Student: The target is a type II toxin-antitoxin system PemK/MazF family toxin from Enterobacterales.

Target sequence: MPPKKGTSKFKRGQIWNIDLSPTRGHEIRTGVKDNTRPCLILSPSNVNNIGMVFIAPITQGASDIASEEGFLVTLSGAGTKTAGKIVLNQSRFLDIKDRVSSSSPVEKVDNYIVEECLGKLNAILDLELEEED

Starting minibinder: DDEEKKIVIKAIIDIIEIFIEEYKPIKALFRMVIEAIKEKNAEEALKLLKEVYKFSKDDKDEQNLIIIIMFAITLIFSDDEKDYFKNIEKKKQ

Structure prediction before any mutation:
Amino acid sequence: MPPKKGTSKFKRGQIWNIDLSPTRGHEIRTGVKDNTRPCLILSPSNVNNIGMVFIAPITQGASDIASEEGFLVTLSGAGTKTAGKIVLNQSRFLDIKDRVSSSSPVEKVDNYIVEECLGKLNAILDLELEEED
Amino acid sequence: DDEEKKIVIKAIIDIIEIFIEEYKPIKALFRMVIEAIKEKNAEEALKLLKEVYKFSKDDKDEQNLIIIIMFAITLIFSDDEKDYFKNIEKKKQ
Repeated sequence: MPPKKGTSKFKRGQIWNIDLSPTRGHEIRTGVKDNTRPCLILSPSNVNNIGMVFIAPITQGASDIASEEGFLVTLSGAGTKTAGKIVLNQSRFLDIKDRVSSSSPVEKVDNYIVEECLGKLNAILDLELEEED
Repeated sequence: DDEEKKIVIKAIIDIIEIFIEEYKPIKALFRMVIEAIKEKNAEEALKLLKEVYKFSKDDKDEQNLIIIIMFAITLIFSDDEKDYFKNIEKKKQ
């Protein structure tokens, strides 16, 4: 079986500051970041290696926090540098190219946070998760 | 918004095609998922992906990818994200 293309620096569980601005066509990019937010990477490495990552933004904003509890995962008490709540109903795939200026993630969260996020995505989808006995 | 949806749909199909050769016992199932996506039949695509999920229990990364793909399909092919999430909220009450 051939190996996957390249090795992405983006790993599941990492928080990166990602420019969520719309893609600009022929307009000159000034290097000014308009809408950079901390985001949790939920997609696995073999997806991230393609350059499309699935992320969920993190916010302390009241309007986002007013969302249904089933769409939110708190970082309170998680021991993270990043504060706020992960907003799962704003999750999306994006082309990560040129949206990240840093060479390393802000941090990597404990796996139970990722598991809670994926568990809530599964609950939203009404999936039957089978654990092997 | 329509242009962004086309990009994400293309990415989902590309991701599935990459894994077809790695998961030979259910290769036909993956091809059926692709066909359902191309026909904009989200219900069929989700049904097929639930079956793929059951076969992926020995690969947590593949399970997580399937959950992510199913969530992305739900968001892309819903008439409105708001309508989908309203229905979920009602079920939880």

Tutor: All the structures and binding effects here come from computer modelling, not from measurement.

Student: The first candidate is K54R, in the binder's helix 3, where the lysine has no steady contact with the target. What happens?

Tutor: Predicted binding is about the same. The arginine finds no lasting partner either, so exchanging positive side chains here seems to matter little. The starting design stays.

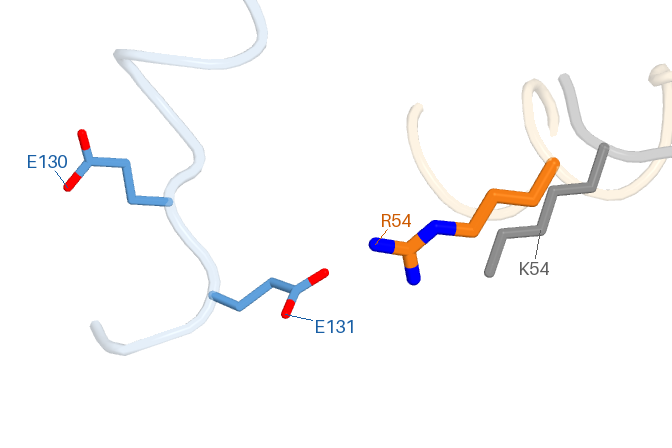
K54R near target E130 and E131, with the old side chain gray, the new one orange and target residues blue. These views use one predicted model apiece and draw its polar contacts as dashes; only those that persist from model to model count as bonds in the text.

Student: What about A11E, F71L and E89K together? Binder A11, in helix 1, touches target M52. Binder F71, in helix 4, rests against target S91, L121, I124 and L125, and binder E89, in helix 5, sits near the like-charged target E68.

Tutor: They are predicted to diminish binding and are dropped. No reliable pose emerges. A charge beside greasy M52 or a smaller side chain at 71 could be costly, but the effects cannot be separated.

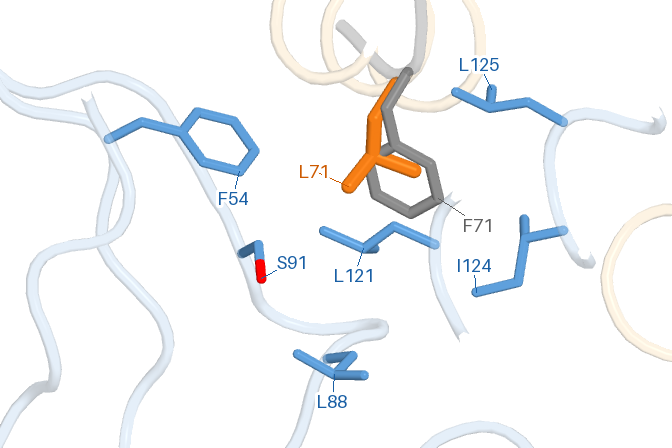
F71L with target F54, S91, L121, I124 and L125.

Student: And L65I with I88L? Binder L65, in helix 4, meets target V47, and binder I88, in helix 5, meets target I124.

Tutor: This candidate is predicted to bind more tightly and becomes the best design so far. I65 reaches target P44 as well as V47, binder L88 keeps I124, and binder I7 picks up M52, though binder F19 loses N46. The reshaped hydrophobic side chains may fit better, but neither earns the credit alone.

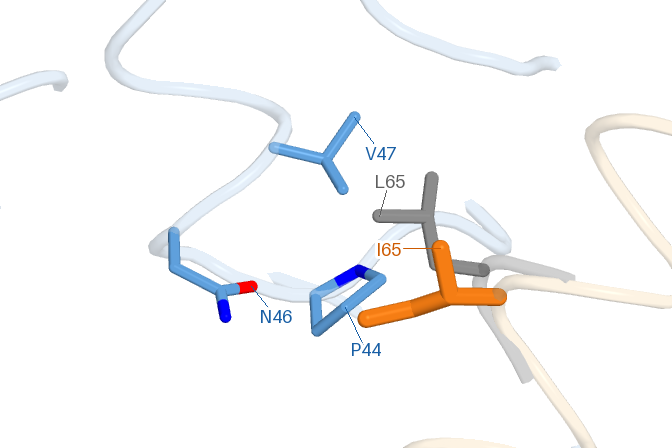
L65I with target P44, N46 and V47.

Student: Building on that, how does I68F do? This helix 4 isoleucine nestles among target S43, F54, F93 and L118.

Tutor: It is predicted to diminish binding sharply, and the complex has no dependable pose. The site is probably too enclosed for a rigid aromatic ring, hydrophobic though it is. I68 stays.

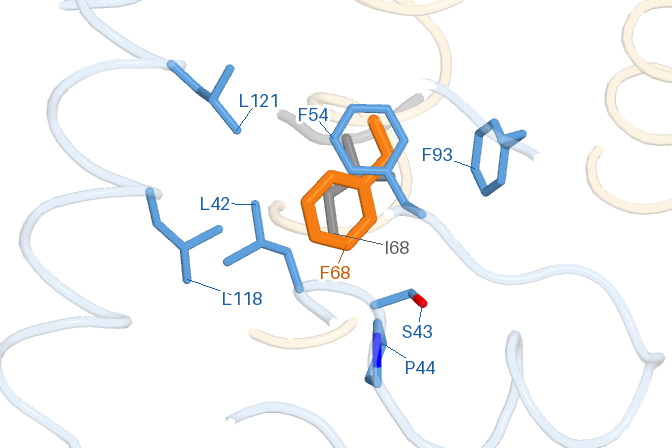
I68F with target S43, F54, F93 and L118.

Student: What about M70Y and F71V, in helix 4? Binder M70 lies against target L125 and L127, and binder F71 against F54, L121, I124 and L125.

Tutor: The candidate is predicted to bind more weakly and is set aside. The pose shifts, Y70 keeps only L125, and V71 only F54. Contacts that appear elsewhere apparently fail to compensate, and either substitution could be responsible.

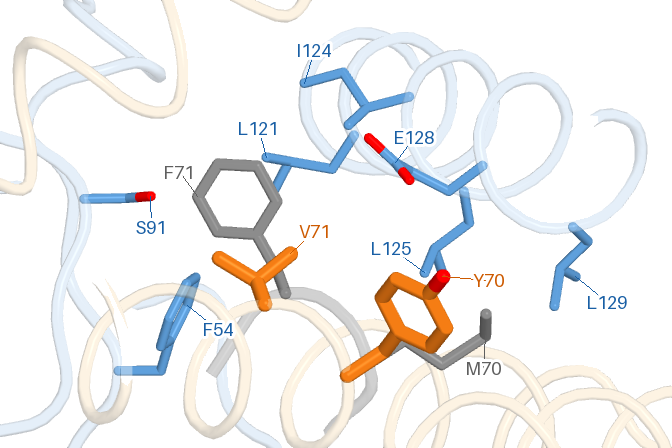
F71V and M70Y with target F54, L121, I124 and L125.

Student: Binder D61, in helix 4, forms a salt bridge with target R12. What does D61P do?

Tutor: Far weaker binding is predicted, with no trustworthy pose, so the aspartate stays. Proline removes the charge and also lacks the backbone NH that helices use for hydrogen bonding. Either loss could explain the result.

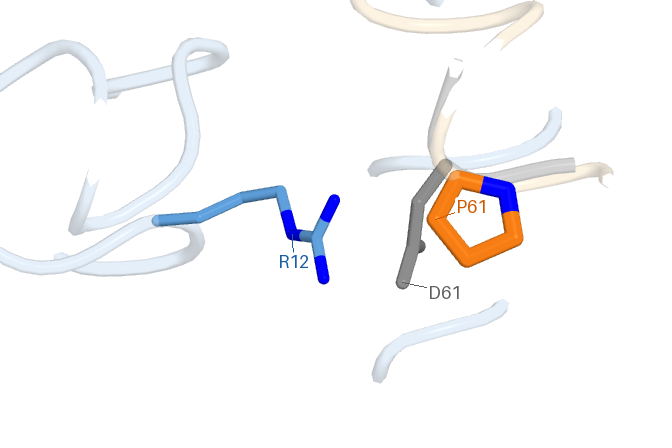
D61P laid onto the earlier design's pose, with target R12.

Student: How about Y53F, K54R and F71T? In binder helix 3, Y53 touches target L127 and K54 has no steady partner. Binder F71 still meets F54, L121, I124 and L125.

Tutor: Together they are predicted to boost binding, giving a new best design so far. F53 keeps L127, R54 stays unpaired, and T71 touches just F54 and L121. The contacts don't explain the gain. K54R made little difference alone, which points toward the other substitutions without deciding between them.

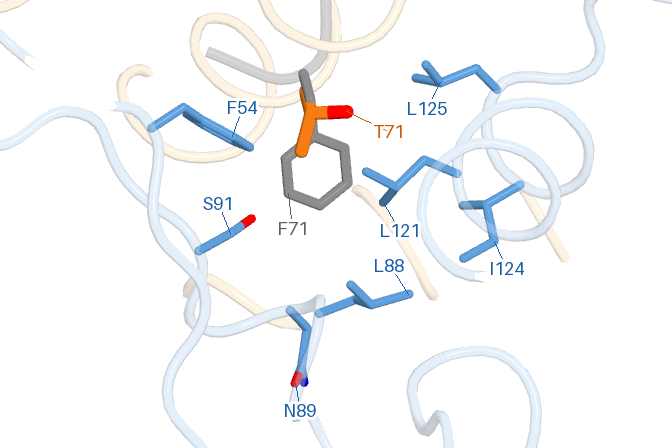
F71T with target F54, L121, I124 and L125.

Student: What happens with A11F? That helix 1 alanine touches only target M52.

Tutor: It is predicted to boost binding and is carried forward. The ring spreads across target V47, I50, G51, M52 and F93, while binder I15 gives up I50. Phenylalanine probably covers a hydrophobic patch that alanine is too small to fill, and here the credit belongs to a single substitution.

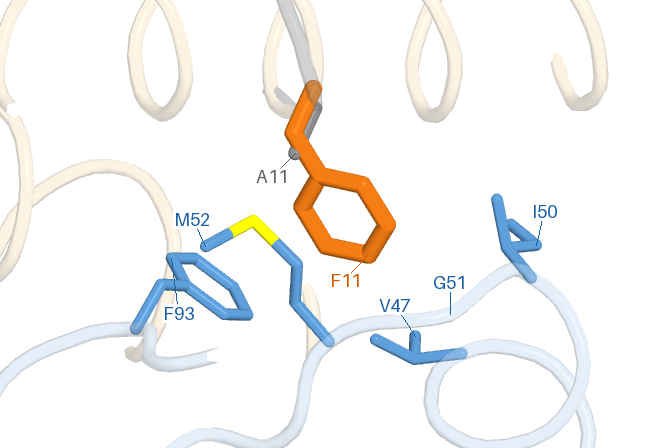
A11F with target V47, I50, G51, M52 and F93.

Student: And I67D, I68L and L75K, all in helix 4? Binder I67 contacts target L121 and N122, I68 sits among S43, F54, F93 and L118, and L75 grazes N89 and S91.

Tutor: This candidate is predicted to bind much more weakly and is discarded. It has no credible pose to inspect. Burying aspartate against L121 would cost it its surrounding water, a plausible penalty, though the other substitutions may contribute.

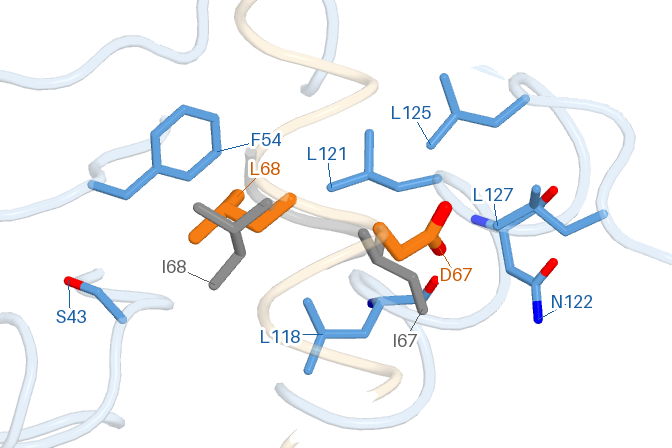
I68L and I67D laid onto the earlier design's pose, with target F54, L118, L121 and N122.

Student: What about F19Y and T74F? Binder F19, in helix 1, has no steady contact, and T74, in helix 4, only brushes target L125.

Tutor: Predicted binding hardly moves, so neither is kept. Y19 skims target N46, and F74 lies against L125 and E128. Meanwhile binder K50, F53 and M70 all lose target L127, so gains and losses may cancel.

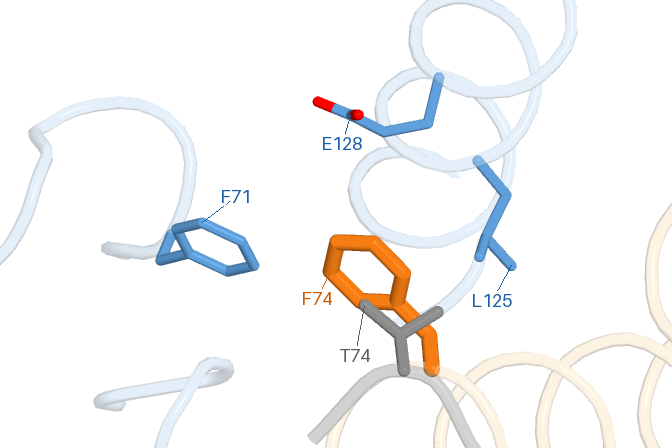
T74F with target F71, L125 and E128.

Student: How do I18L and I67L fare? Binder I18, in helix 1, touches target I50, and I67 touches L121 and N122.

Tutor: They are predicted to leave binding essentially unchanged and are not adopted. L18 keeps I50, L67 adds target L118, and binder F11 loses G51. Both sites seem to accept a similar hydrophobic side chain.

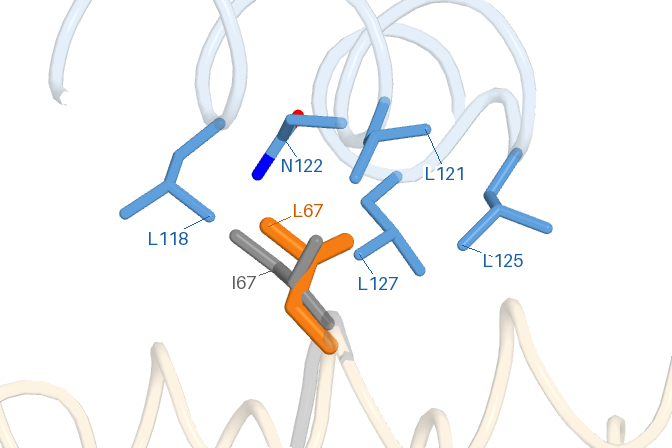
I67L with target L118, L121 and N122.

Student: And E43K, L75Q and K91L? Binder E43, in helix 3, and K91, in helix 5, have no steady partners, while L75 lightly touches target N89 and S91.

Tutor: Again the predicted binding is level, and the best design so far stands. K43 grazes target E132, Q75 hydrogen bonds to the backbone of S91, and binder L91 meets L127. A new hydrogen bond need not pay, perhaps because it replaces one with water.

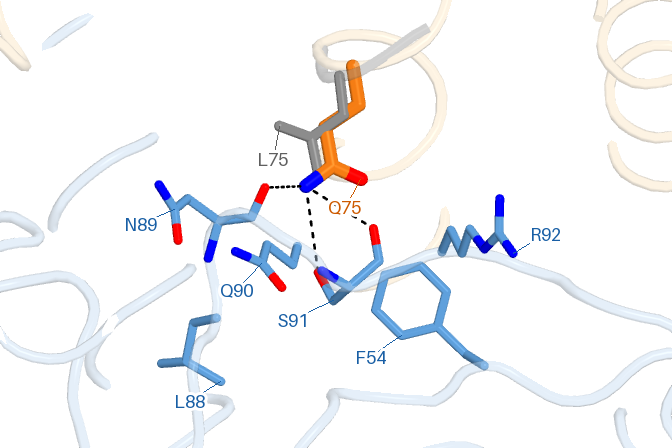
L75Q with target N89, S91 and R92.

Student: What about E4K with I68L? Binder E4, in helix 1, makes a salt bridge with target R92, and I68 contacts S43, F54, F93 and L118.

Tutor: The pair is predicted to diminish binding and is left behind. K4 loses the bridge and sits near the positive target R99, while L68 trades F93 for L42. Charge repulsion, a poorer fit or both could be the cause.

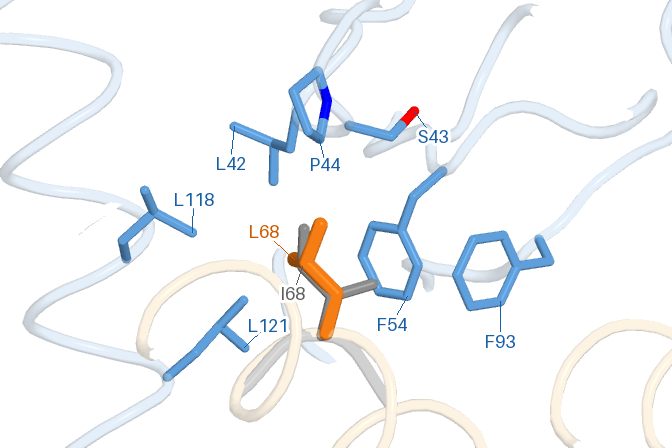
I68L with target L42, S43, F54, F93 and L118.

Student: What comes of F53H, I67W and T74K? Binder F53 rests on target L127, I67 on L121 and N122, and T74 just reaches L125.

Tutor: A large drop in binding is predicted, so none is kept. H53 loses its contact, W67 meets N122 and L125 but not L121, and binder I68 loses L118. K74 forms a salt bridge with target E128, which apparently cannot offset the disturbed hydrophobic packing.

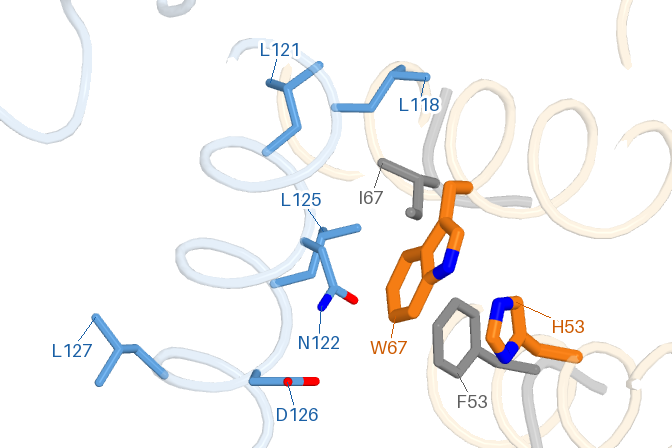
I67W and F53H with target L118, L121, N122, L125 and L127.

Student: And F11S with F53I? Binder F11 covers target V47, I50, G51, M52 and F93, and F53 touches L127.

Tutor: This candidate is predicted to bind more weakly, and both phenylalanines stay. S11 retains only M52, and I53 meets target L129 instead of L127. Uncovering the patch is a likely cause, in line with A11F, though F53I may share the blame.

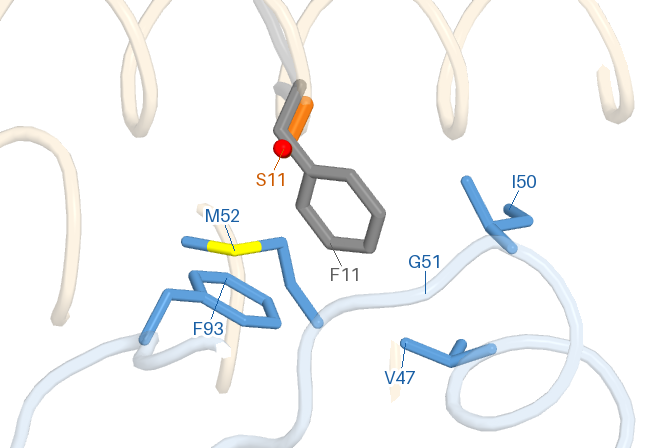
F11S with target V47, I50, G51, M52 and F93.

Student: What does M70Y do by itself? The binder's methionine contacts target L125 and L127.

Tutor: It is predicted to diminish binding, so M70 remains. Tyrosine touches the same leucines, and binder I67 gains L127 as K50 loses it. The contacts offer little explanation, but flexible methionine may settle against those leucines better than a stiff ring with a polar tip.

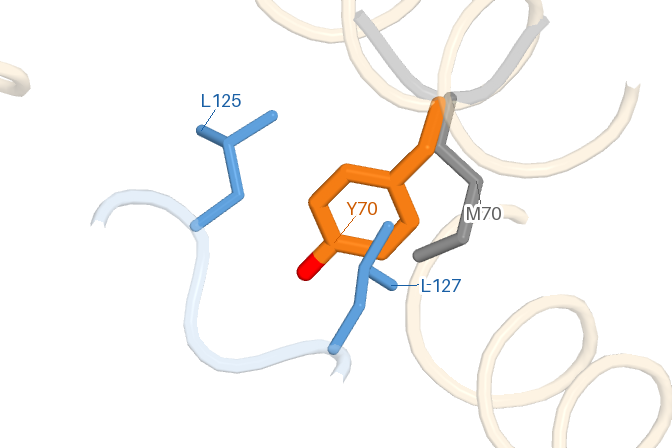
M70Y with target L125 and L127.

Student: How about I9L, I18L and E43K? Binder I9, in helix 1, and E43 have no steady target contact, and I18 touches target I50.

Tutor: The candidate is predicted to bind more tightly and takes over as the best design so far. L18 still touches I50, while L9 and K43 have no lasting partners, so the contacts don't account for it. Leucine favors helices more than isoleucine does, which might help. However, I18L and E43K each appear in earlier candidates with no predicted gain, and I9L is never tested alone.

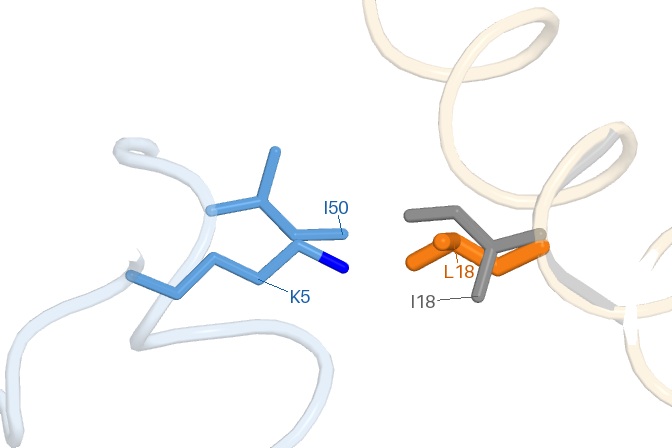
I18L with target K5 and I50.

Student: What about M70Y with T71F? Binder M70 now touches target L125, and T71 touches F54 and L121.

Tutor: They are predicted to diminish binding and are not retained. Y70 meets L125 and E128, and the restored ring reaches the target's F71, L88, N89, L121 and I124. Wider contact does not guarantee a better prediction. Since M70Y is unfavorable alone, this says little about T71F itself.

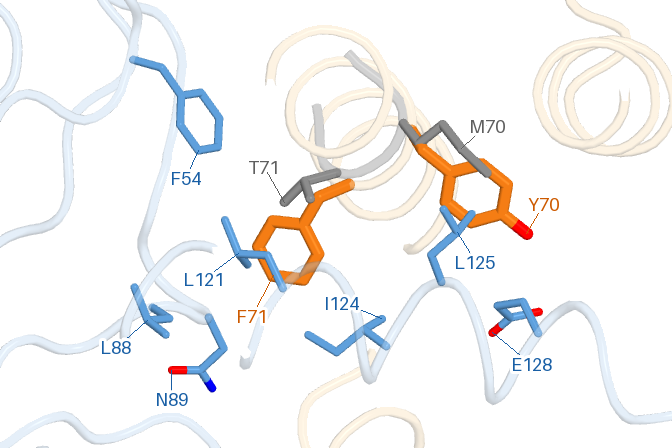
T71F and M70Y with target F54, N89, L121, I124 and L125.

Student: And D79E, in a binder loop with no steady target contact?

Tutor: No real change in binding is predicted, and D79 stays. Glutamate keeps the charge and has no partner either. Elsewhere, binder E89 meets target F71 and the bridge from binder E4 to R92 disappears, hinting that this bridge is dispensable.

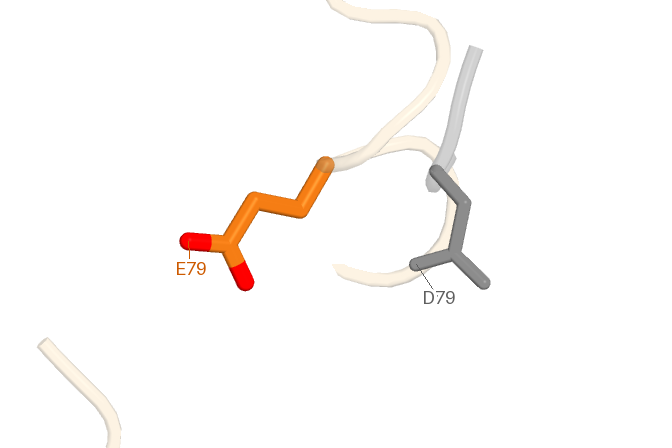
D79E, with no target residue close enough to be drawn.

Student: Which design is best overall?

Tutor: The one that combines L65I, I88L, Y53F, K54R, F71T, A11F, I9L, I18L and E43K. It is predicted to bind far more tightly than the starting design, and its interface is modelled with confidence.

Final sequence: DDEEKKIVLKFIIDIIELFIEEYKPIKALFRMVIEAIKEKNAKEALKLLKEVFRFSKDDKDEQNIIIIIMTAITLIFSDDEKDYFKNLEKKKQ

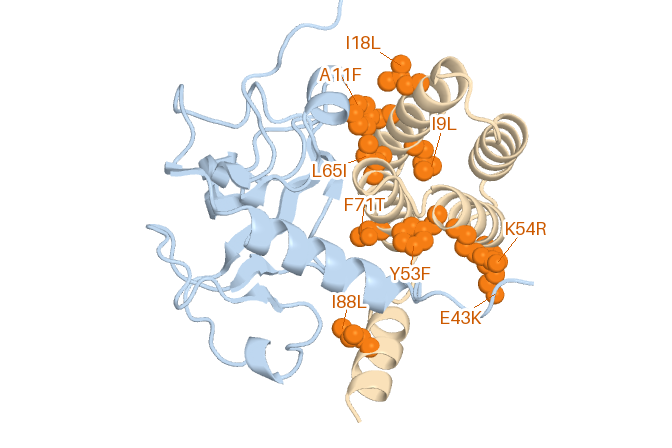
The final complex, with the target pale blue, the binder pale orange and the side chains that differ from the start as orange spheres.

Student: So what does this target want from a binder?

Tutor: The predictions favor a mostly hydrophobic face built from helices 1 and 4. In helix 1, they favor a large ring at binder position 11, over target V47, I50, M52 and F93, flanked by aliphatic side chains at 8, 12, 15 and 18. In helix 4, they favor isoleucine at 68, against target F54, F93 and L118, isoleucine or leucine at 67, against L121, and methionine over tyrosine at 70, against L125. Binder I65 against target P44 and V47 and the small T71 against F54 and L121 also fit, though neither is tested alone. In helix 5, binder F85 and L88 extend the face to target F71 and I124.

The clearest things to avoid are phenylalanine at binder position 68, proline in place of D61 and tyrosine at 70. With less certainty, because other substitutions come along, the predictions disfavor small polar or charged residues at 11, aspartate or tryptophan at 67, leucine at 68 and lysine at 4. Added polar contacts at the edge bring no predicted gain in these candidates, so a snug hydrophobic fit appears to matter most.